A nanobody against a nuclear transport factor 2 family protein from Cellvibrionaceae

The target, which may be one domain of this protein, had the sequence: MTPQALVELVTSFYHLFESGNAEAAADLLSEDIEWHNPMPEQIPFGGEYRGRAAVIAYWTELMAALEMGPMEVDQMVAQDDTVVVVGRESSTARSTGKEYQIHWVHLYKITDGKIVYVREYNHTAAMLQAFV

The starting nanobody, numbered sequentially along its 117 residues, was: QVQLQESGGGLVQAGGSLRLSCKASGIIFDILSVTWYRQAPGKERELVALILKSGHTVTVDSVKGRFTISRDNVQNTVYLEMNNLKPEDTAVYYCNAWDQEEFEDYWGQGTQVTVSS

This is the structural model for those sequences.
Amino acid sequence: MTPQALVELVTSFYHLFESGNAEAAADLLSEDIEWHNPMPEQIPFGGEYRGRAAVIAYWTELMAALEMGPMEVDQMVAQDDTVVVVGRESSTARSTGKEYQIHWVHLYKITDGKIVYVREYNHTAAMLQAFV
Amino acid sequence: QVQLQESGGGLVQAGGSLRLSCKASGIIFDILSVTWYRQAPGKERELVALILKSGHTVTVDSVKGRFTISRDNVQNTVYLEMNNLKPEDTAVYYCNAWDQEEFEDYWGQGTQVTVSS
């Protein structure tokens, strides 16, 4: 895939996810998808997930814990099999009603036209303040 | 006014083939990503295949090797070629076009595909 095609695939993934088409978004993932979102224990989601079903379950936990604002993508960089996305979000922890605002990075690896690896890099200190 | 028109559905015997078309009007077609979805009675709509504006394709595992998505930017048309059809492929098939720059979704009205055993 060209760098442009990689960026387009990841952009379509975000679109499907944000439009409420979680199952369609999961179809862009490989069956053996590895998804990583390290979080401190006070945050009720995150960790490591393997397989589409586990990732969908993680998304369900995420939506149960957060009232999410829209994702804002600032930049995408693609090289070889990798896409790095820099963006922002503002979300509210449902348990406390507290809001956070962060910049984040998502790293994607793509093989045979499917996402095979995701790692989220979040400003977890800022997020933690909303959960305590 | 953007319009998507599906065609090519119908009744076919198991093992047979159909070619669906999704023709777009009222928009610059080569900037669109196009997705075929299907919805069987009593089931949720599911993605079948996606073609990006670059021409890269994604096909779900259940139809991989049997269905092929392609686009013709001169004819403003996306095709879904369906081979070795099975009764479980019976559904209404919808095309969706997405403009990544304007963040707009457009939907067709759907075309029925019925595969008899």
């Amino acid at each position: 895939m060209t760098p442009q095609a990689l960026v387009e695939l990841v952009t379509s993934f975000y679109h499907l996810f944000e439009s409420g088409n979680a199952e369609a978004a999961a179809d862009l993932l490989s069956e053996d998808i590895e998804w990583h979102n390290p979080m401190p224990e006070q945050i009720p989601f995150g960790g490591e997930y393997r397989g589409r079903a586990a990732v969908i379950a993680y998304w369900t936990e995420l939506m149960a814990a957060l009232e999410m604002g829209p994702m804002e993508v600032d930049q995408m960089v693609a090289q070889d099999d990798t896409v790095v996305v820099v963006g922002r979000e503002s979300s509210t922890a449902r348990s406390t009603g507290k809001e956070y605002q962060i910049h984040w990075v998502h790293l994607y690896k793509i093989t045979d036209g499917k996402i095979v690896y995701v790692r989220e890099y979040n400003h977890t200190a800022a997020m933690l303040q909303a959960f305590v | 006014q953007v319009q998507l028109q599906e065609s090519g559905g119908g009744l076919v015997q198991a093992g047979g083939s159909l070619r669906l078309s999704c023709k777009a009007s009222g928009i610059i077609f080569d900037i669109l990503s196009v997705t075929w979805y299907r919805q069987a009675p009593g089931k949720e709509r599911e993605l079948v295949a996606l073609i990006l504006k670059s021409g890269h394709t994604v096909t779900v595992d259940s139809v991989k090797g049997r269905f092929t998505i392609s686009r013709d930017n001169v004819q403003n048309t996306v095709y879904l070629e369906m081979n070795n059809l099975k009764p479980e492929d019976t559904a209404v098939y919808y095309c969706n076009a997405w403009d990544q720059e304007e963040f707009e979704d457009y939907w067709g009205q759907g075309t029925q595909v019925t595969v008899s055993s």

The site was largely helical, taking in the target's Ala5, Glu8, Leu9, Thr11, Ser12, His15, Ala24, Asp27, Leu28 and Arg52, with Met1 and Glu31 in loops and Lys114 on a strand. All structures and outcomes described here came from computation, and none from experiment.

At the start, the nanobody's CDR2 lay over the target's Met1, Glu8, Leu9 and Leu28, while CDR3 met Thr11, Ser12 and His15. In the framework, Leu47 and Val60 rested on the target's Ala24 and Asp27, and Asp61 formed salt bridges with its Arg52 and Lys114. Each trial was made on, and compared with, the best design so far, called the template.

1. Changing leucine 52 to histidine in CDR2 and tryptophan 98 to serine in CDR3 was expected to reduce affinity greatly. Leu52 had packed against the target's Glu8 and Leu9, while Trp98 had covered its Thr11, Ser12 and His15 and hydrogen-bonded to the last. The variant could not be placed reliably on the target. Both changes gave up nonpolar surface, but their effects could not be separated.

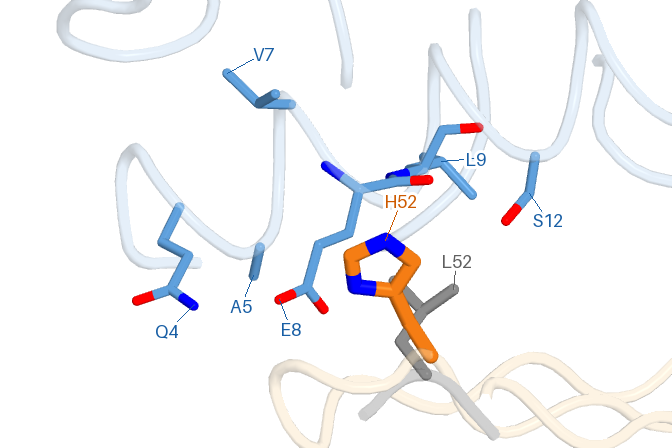
Leucine 52 to histidine, overlaid on the template's pose near target Glu8, Leu9 and Ser12, with the old side chain gray, the new one orange and target residues blue. Each close-up shows one of several predicted models, with close polar atoms joined by dashes; only those that persist from model to model count as bonds in the text.

2. Glutamine 100 to glutamate with aspartate 105 to leucine, both in CDR3, ranked far worse. Gln100 had touched the target's Thr11, and Asp105 had hydrogen-bonded to its His15. No dependable pose emerged. Leucine cannot make that side-chain bond, and the new glutamate may have been repelled by the target's Glu8, so either change could have been responsible.

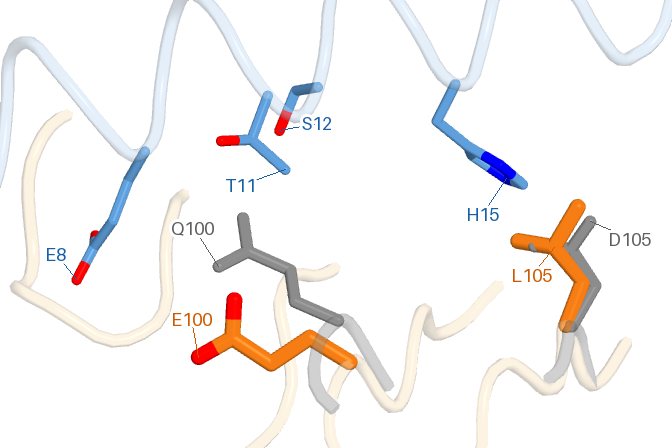
Glutamine 100 to glutamate and aspartate 105 to leucine, overlaid on the template's pose beside target Glu8, Thr11 and His15.

3. Leucine 52 to asparagine, made alone, ranked worse. The leucine's packing on the target's Glu8 and Leu9 gave way to an uncertain binding pose. Asparagine is close to leucine in size but polar, which suggested that this spot needed a hydrophobic side chain.

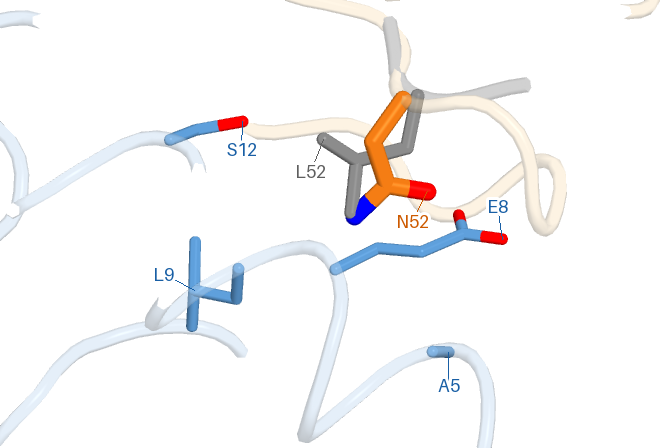
Leucine 52 to asparagine, overlaid on the template's pose near target Ala5, Glu8 and Leu9.

4. Histidine 56 to aspartate in CDR2 was expected to enhance affinity greatly, and the variant became the template. Both side chains packed against the target's Met1, and the nanobody's Val58 gained a contact with the target's Lys114. The shorter side chain may have let CDR2 settle more closely, although one added contact hardly explained so large an effect.

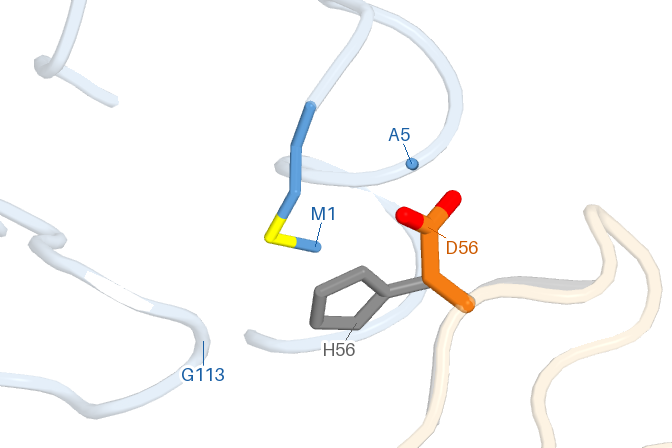
Histidine 56 to aspartate, with target Met1, Ala5 and Gly113.

5. Lysine 53 to proline, also in CDR2, ranked better and was carried forward. Proline packed on the target's Glu8 just as lysine had, so the contacts did not account for the gain. Because proline restricts the backbone, it may have held the loop in a shape suited to the helix. The lysine had made no salt bridge with Glu8, so there was none to lose.

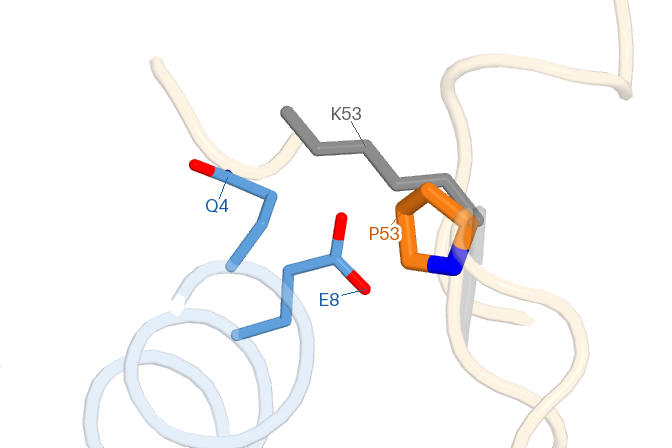
Lysine 53 to proline, with target Gln4 and Glu8.

6. Leucine 52 to tryptophan was expected to reduce affinity. The indole kept the contacts with the target's Glu8 and Leu9 and reached Ser12, to which it hydrogen-bonded. However, the nanobody's Leu50 came away from the target's Leu28. The larger ring probably bought its local contacts at the expense of the surrounding fit.

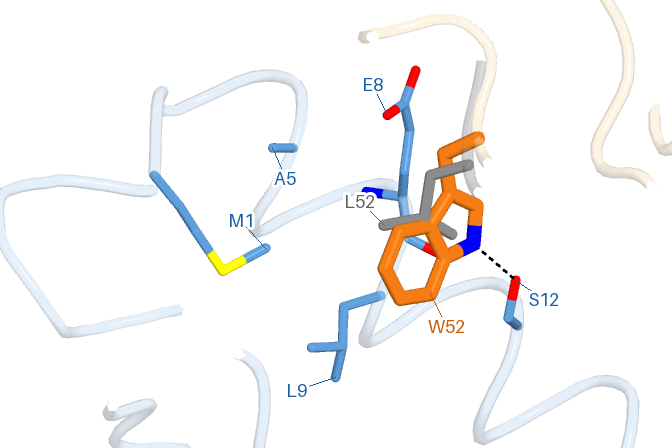
Leucine 52 to tryptophan, with target Glu8, Leu9 and Ser12.

7. Aspartate 105 to glutamate ranked about level with the template and was not kept. The longer side chain preserved the hydrogen bond to the target's His15, and the nanobody's Gln100 gained one to the backbone of the target's Glu8. A carboxylate of either length appeared to serve here.

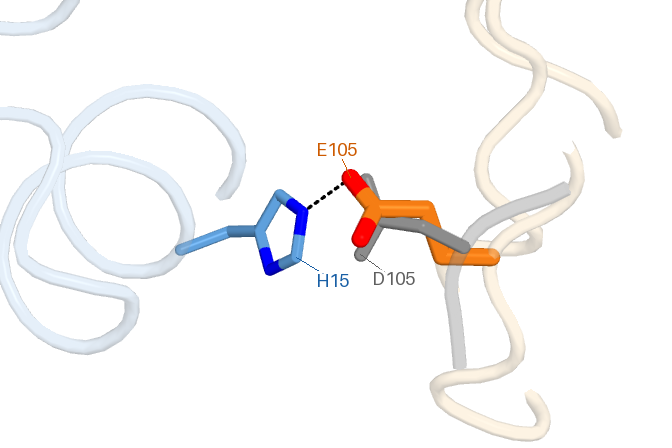
Aspartate 105 to glutamate, with target His15.

8. Proline 53 to arginine together with aspartate 56 to valine ranked far worse. Where proline had packed on the target's Glu8, arginine only grazed Gln4 and Glu8, and formed no salt bridge. Valine still lay against the target's Met1. The variant removed both of the residues adopted earlier, and the loss could not be assigned to just one.

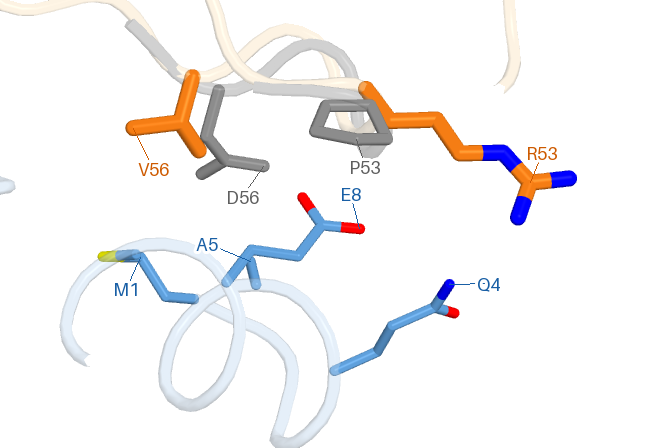
Proline 53 to arginine and aspartate 56 to valine, with target Met1, Gln4 and Glu8.

9. With proline 53 to glutamate as the only change, affinity was expected to fall sharply. The nanobody adopted a different pose, in which Glu53 paired with the target's Arg119 instead of packing on Glu8. Putting one carboxylate beside another while freeing the backbone plausibly disfavored the original arrangement, and the new salt bridge did not compensate.

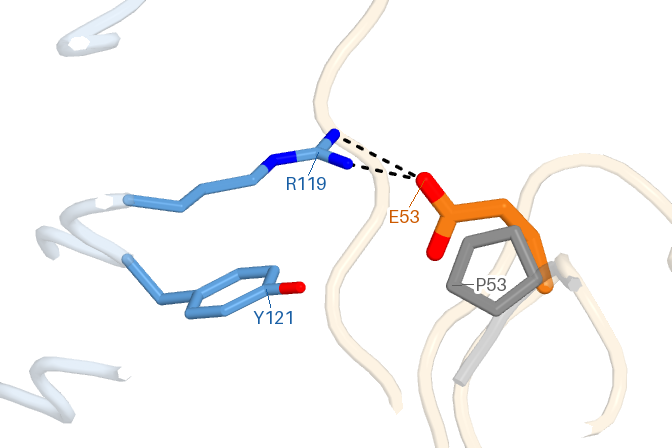
Proline 53 to glutamate, with the template overlaid on the new pose beside target Arg119 and Tyr121.

10. Serine 33 to threonine in CDR1 and threonine 57 to proline in CDR2 together ranked better, giving a new template. Ser33 had only brushed the target's Ser12, whereas Thr33 hydrogen-bonded to it. Position 57 made no lasting contact before or after, and the nanobody's Gln100 loosened its contact with the target's Thr11. Threonine's branched side chain may have positioned the hydroxyl better, or proline may have stiffened CDR2, but neither change was tested alone.

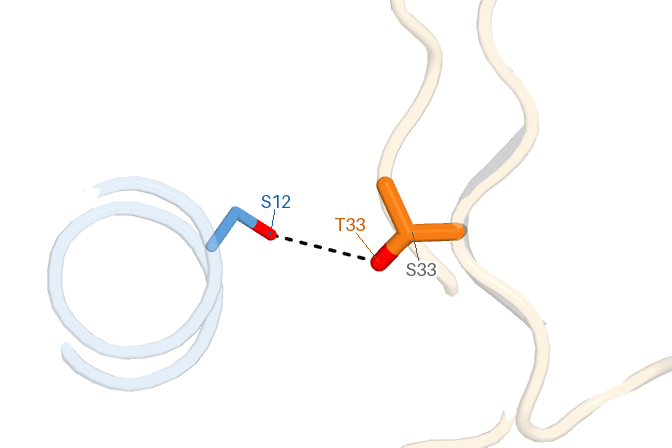
Serine 33 to threonine, with target Ser12.

11. Glutamine 100 to methionine left the expected affinity about unchanged, so the template stayed. The glutamine had been making only glancing contact with the target's Thr11, while methionine packed on both Thr11 and Glu8. The nanobody's Trp98 meanwhile lost its hydrogen bond to the target's His15, which may have offset the extra packing.

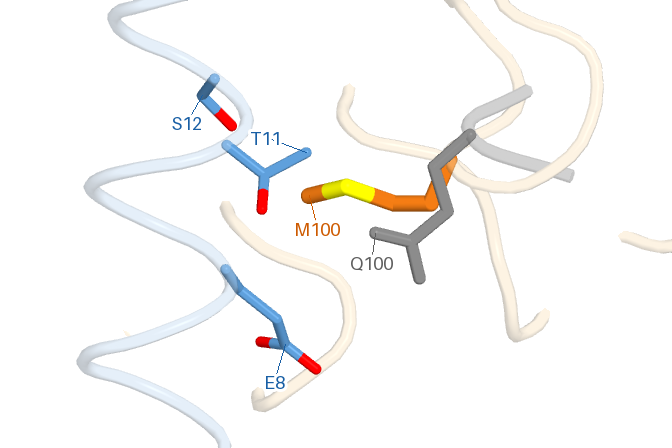
Glutamine 100 to methionine, with target Glu8, Thr11 and Ser12.

12. Serine 54 to glutamate and valine 58 to aspartate, both in CDR2, were expected to reduce affinity greatly. Ser54 had sat against the target's Ala5 and made both a backbone and a side-chain hydrogen bond to Glu8, and Val58 had packed on the target's Lys114. The variant had no convincing pose. Two new acids near the target's Glu8 and Asp27 could have been repelled, though their separate costs were unknown.

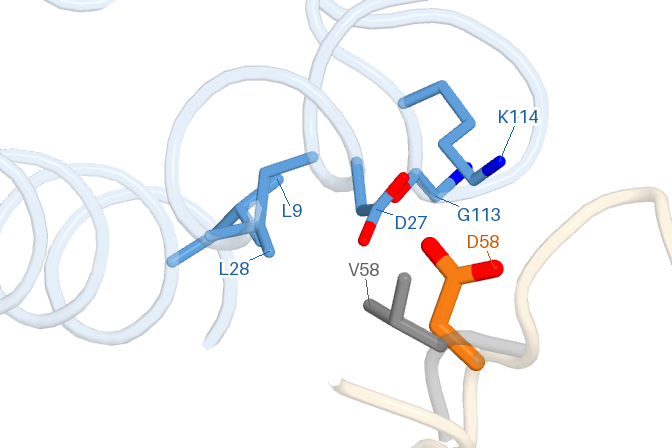
Valine 58 to aspartate, overlaid on the template's pose near target Asp27, Leu28 and Lys114.

13. Serine 54 to asparagine by itself ranked far worse. The serine's contact with the target's Ala5 and its paired hydrogen bonds to Glu8 again gave way to an unreliable pose. Asparagine is neutral and can donate hydrogen bonds, so the position probably depended on serine's small size and the exact placement of its hydroxyl.

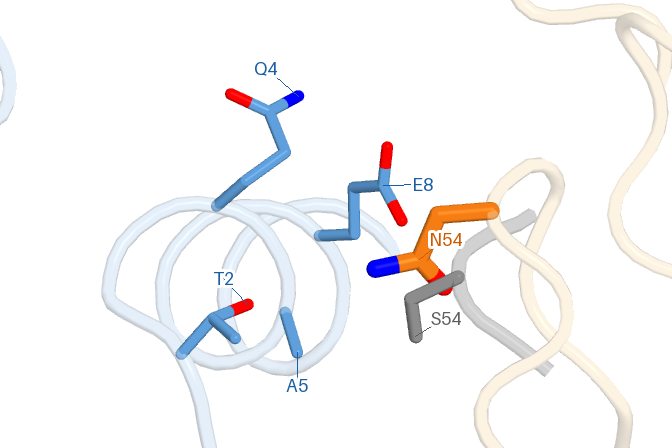
Serine 54 to asparagine, with target Gln4, Ala5 and Glu8.

14. Tryptophan 98 to tyrosine ranked much the same as the template and was not adopted. Tyrosine still packed on the target's His15, but lacked tryptophan's hydrogen bond to it and its contact with Thr11. The nanobody's Gln100 seemed to take up the slack, packing on the target's Glu8 and Thr11 and bonding to the backbone of Glu8. Either aromatic ring therefore appeared adequate.

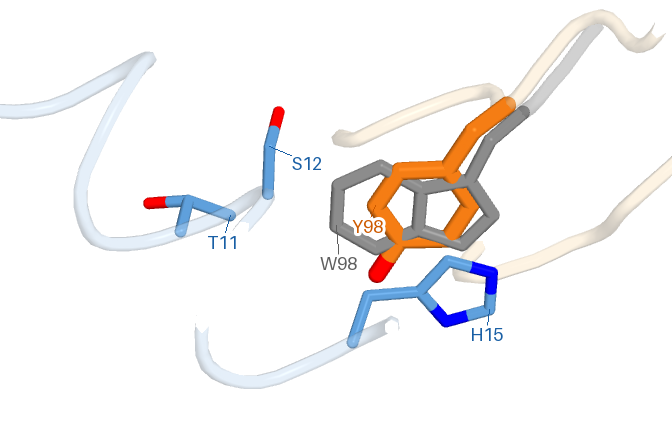
Tryptophan 98 to tyrosine, with target Thr11, Ser12 and His15.

15. Leucine 52 to phenylalanine ranked worse. The ring packed on the target's Glu8 and Leu9 as leucine had, and the nanobody's Asp56 gained a contact with the target's Ala5, but Thr33 lost its hydrogen bond to the target's Ser12. Hydrophobicity alone was apparently not enough, since a bulkier side chain again disturbed a neighboring contact.

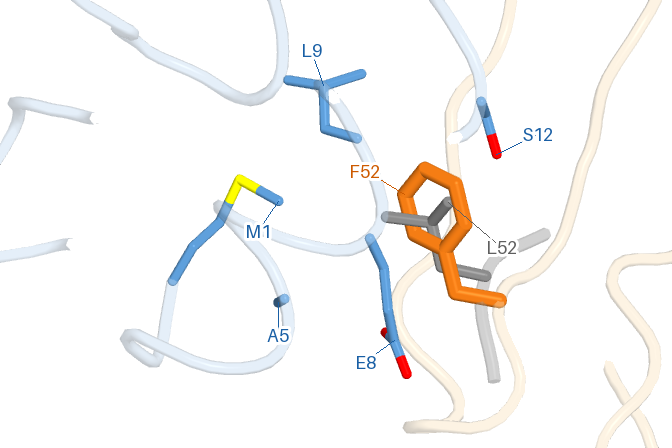
Leucine 52 to phenylalanine, with target Ala5, Glu8, Leu9 and Ser12.

16. Leucine 52 to tryptophan, now on the template carrying Thr33 and Pro57, was expected to reduce affinity greatly. Trp52 kept the packing on the target's Glu8 and Leu9 and bonded to Ser12, while the nanobody's Thr33 lost its own bond to that serine. Pro53 and Ser54 stopped packing on the target's Glu8 and Ala5, respectively, and Asp56 came close to the like charge of Glu8. A new hydrogen bond from the nanobody's Tyr37 to the target's Asn21 did not make up for this. The indole seemed to have pushed CDR2 out of position.

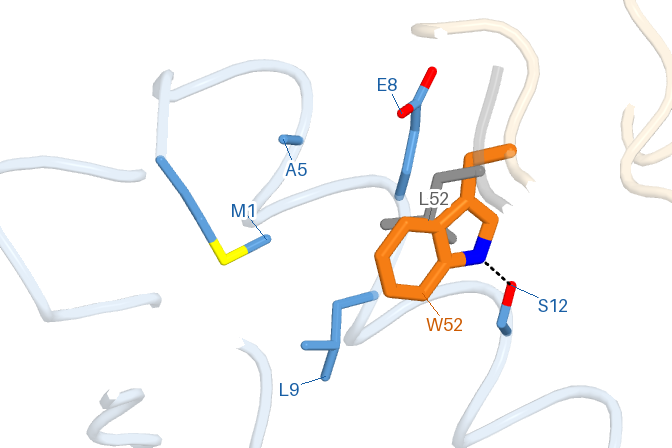
Leucine 52 to tryptophan, with target Ala5, Glu8, Leu9 and Ser12.

The best design was the template from trial 10, which combined serine 33 to threonine, lysine 53 to proline, histidine 56 to aspartate and threonine 57 to proline. It ranked far better than the start and had a confidently predicted interface. Its sequence was: QVQLQESGGGLVQAGGSLRLSCKASGIIFDILTVTWYRQAPGKERELVALILPSGDPVTVDSVKGRFTISRDNVQNTVYLEMNNLKPEDTAVYYCNAWDQEEFEDYWGQGTQVTVSS

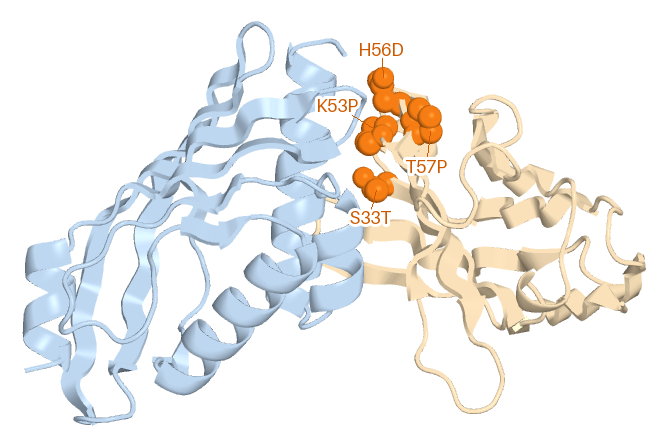
The final complex, with the target pale blue, the nanobody pale orange and the side chains that differ from the start as orange spheres.

The predictions favored a compact CDR2 fitted closely to the target's first helix. That meant leucine at nanobody position 52 against the target's Glu8 and Leu9, proline at 53 on Glu8, serine at 54 making two hydrogen bonds to Glu8, and aspartate at 56 beside Met1. Thr33, bonded to the target's Ser12, was favored as a pair with Pro57. Near the target's His15, the predictions accepted tryptophan or tyrosine at 98 and either acid at 105, while position 100 tolerated glutamine or methionine.

The rest of the modelled interface came from the nanobody's Val58 and the backbone of Thr59 on the target's Lys114, Leu47 on Ala24, Val60 on Asp27, and Asp61 paired with Arg52 and Lys114 despite lying near Glu31. None of these was varied alone. The predictions argued against polar or aromatic residues at 52, larger side chains at 54, and long charged ones at 53. They also gave no reason to chase an extra hydrogen bond or salt bridge if it displaced contacts already in place.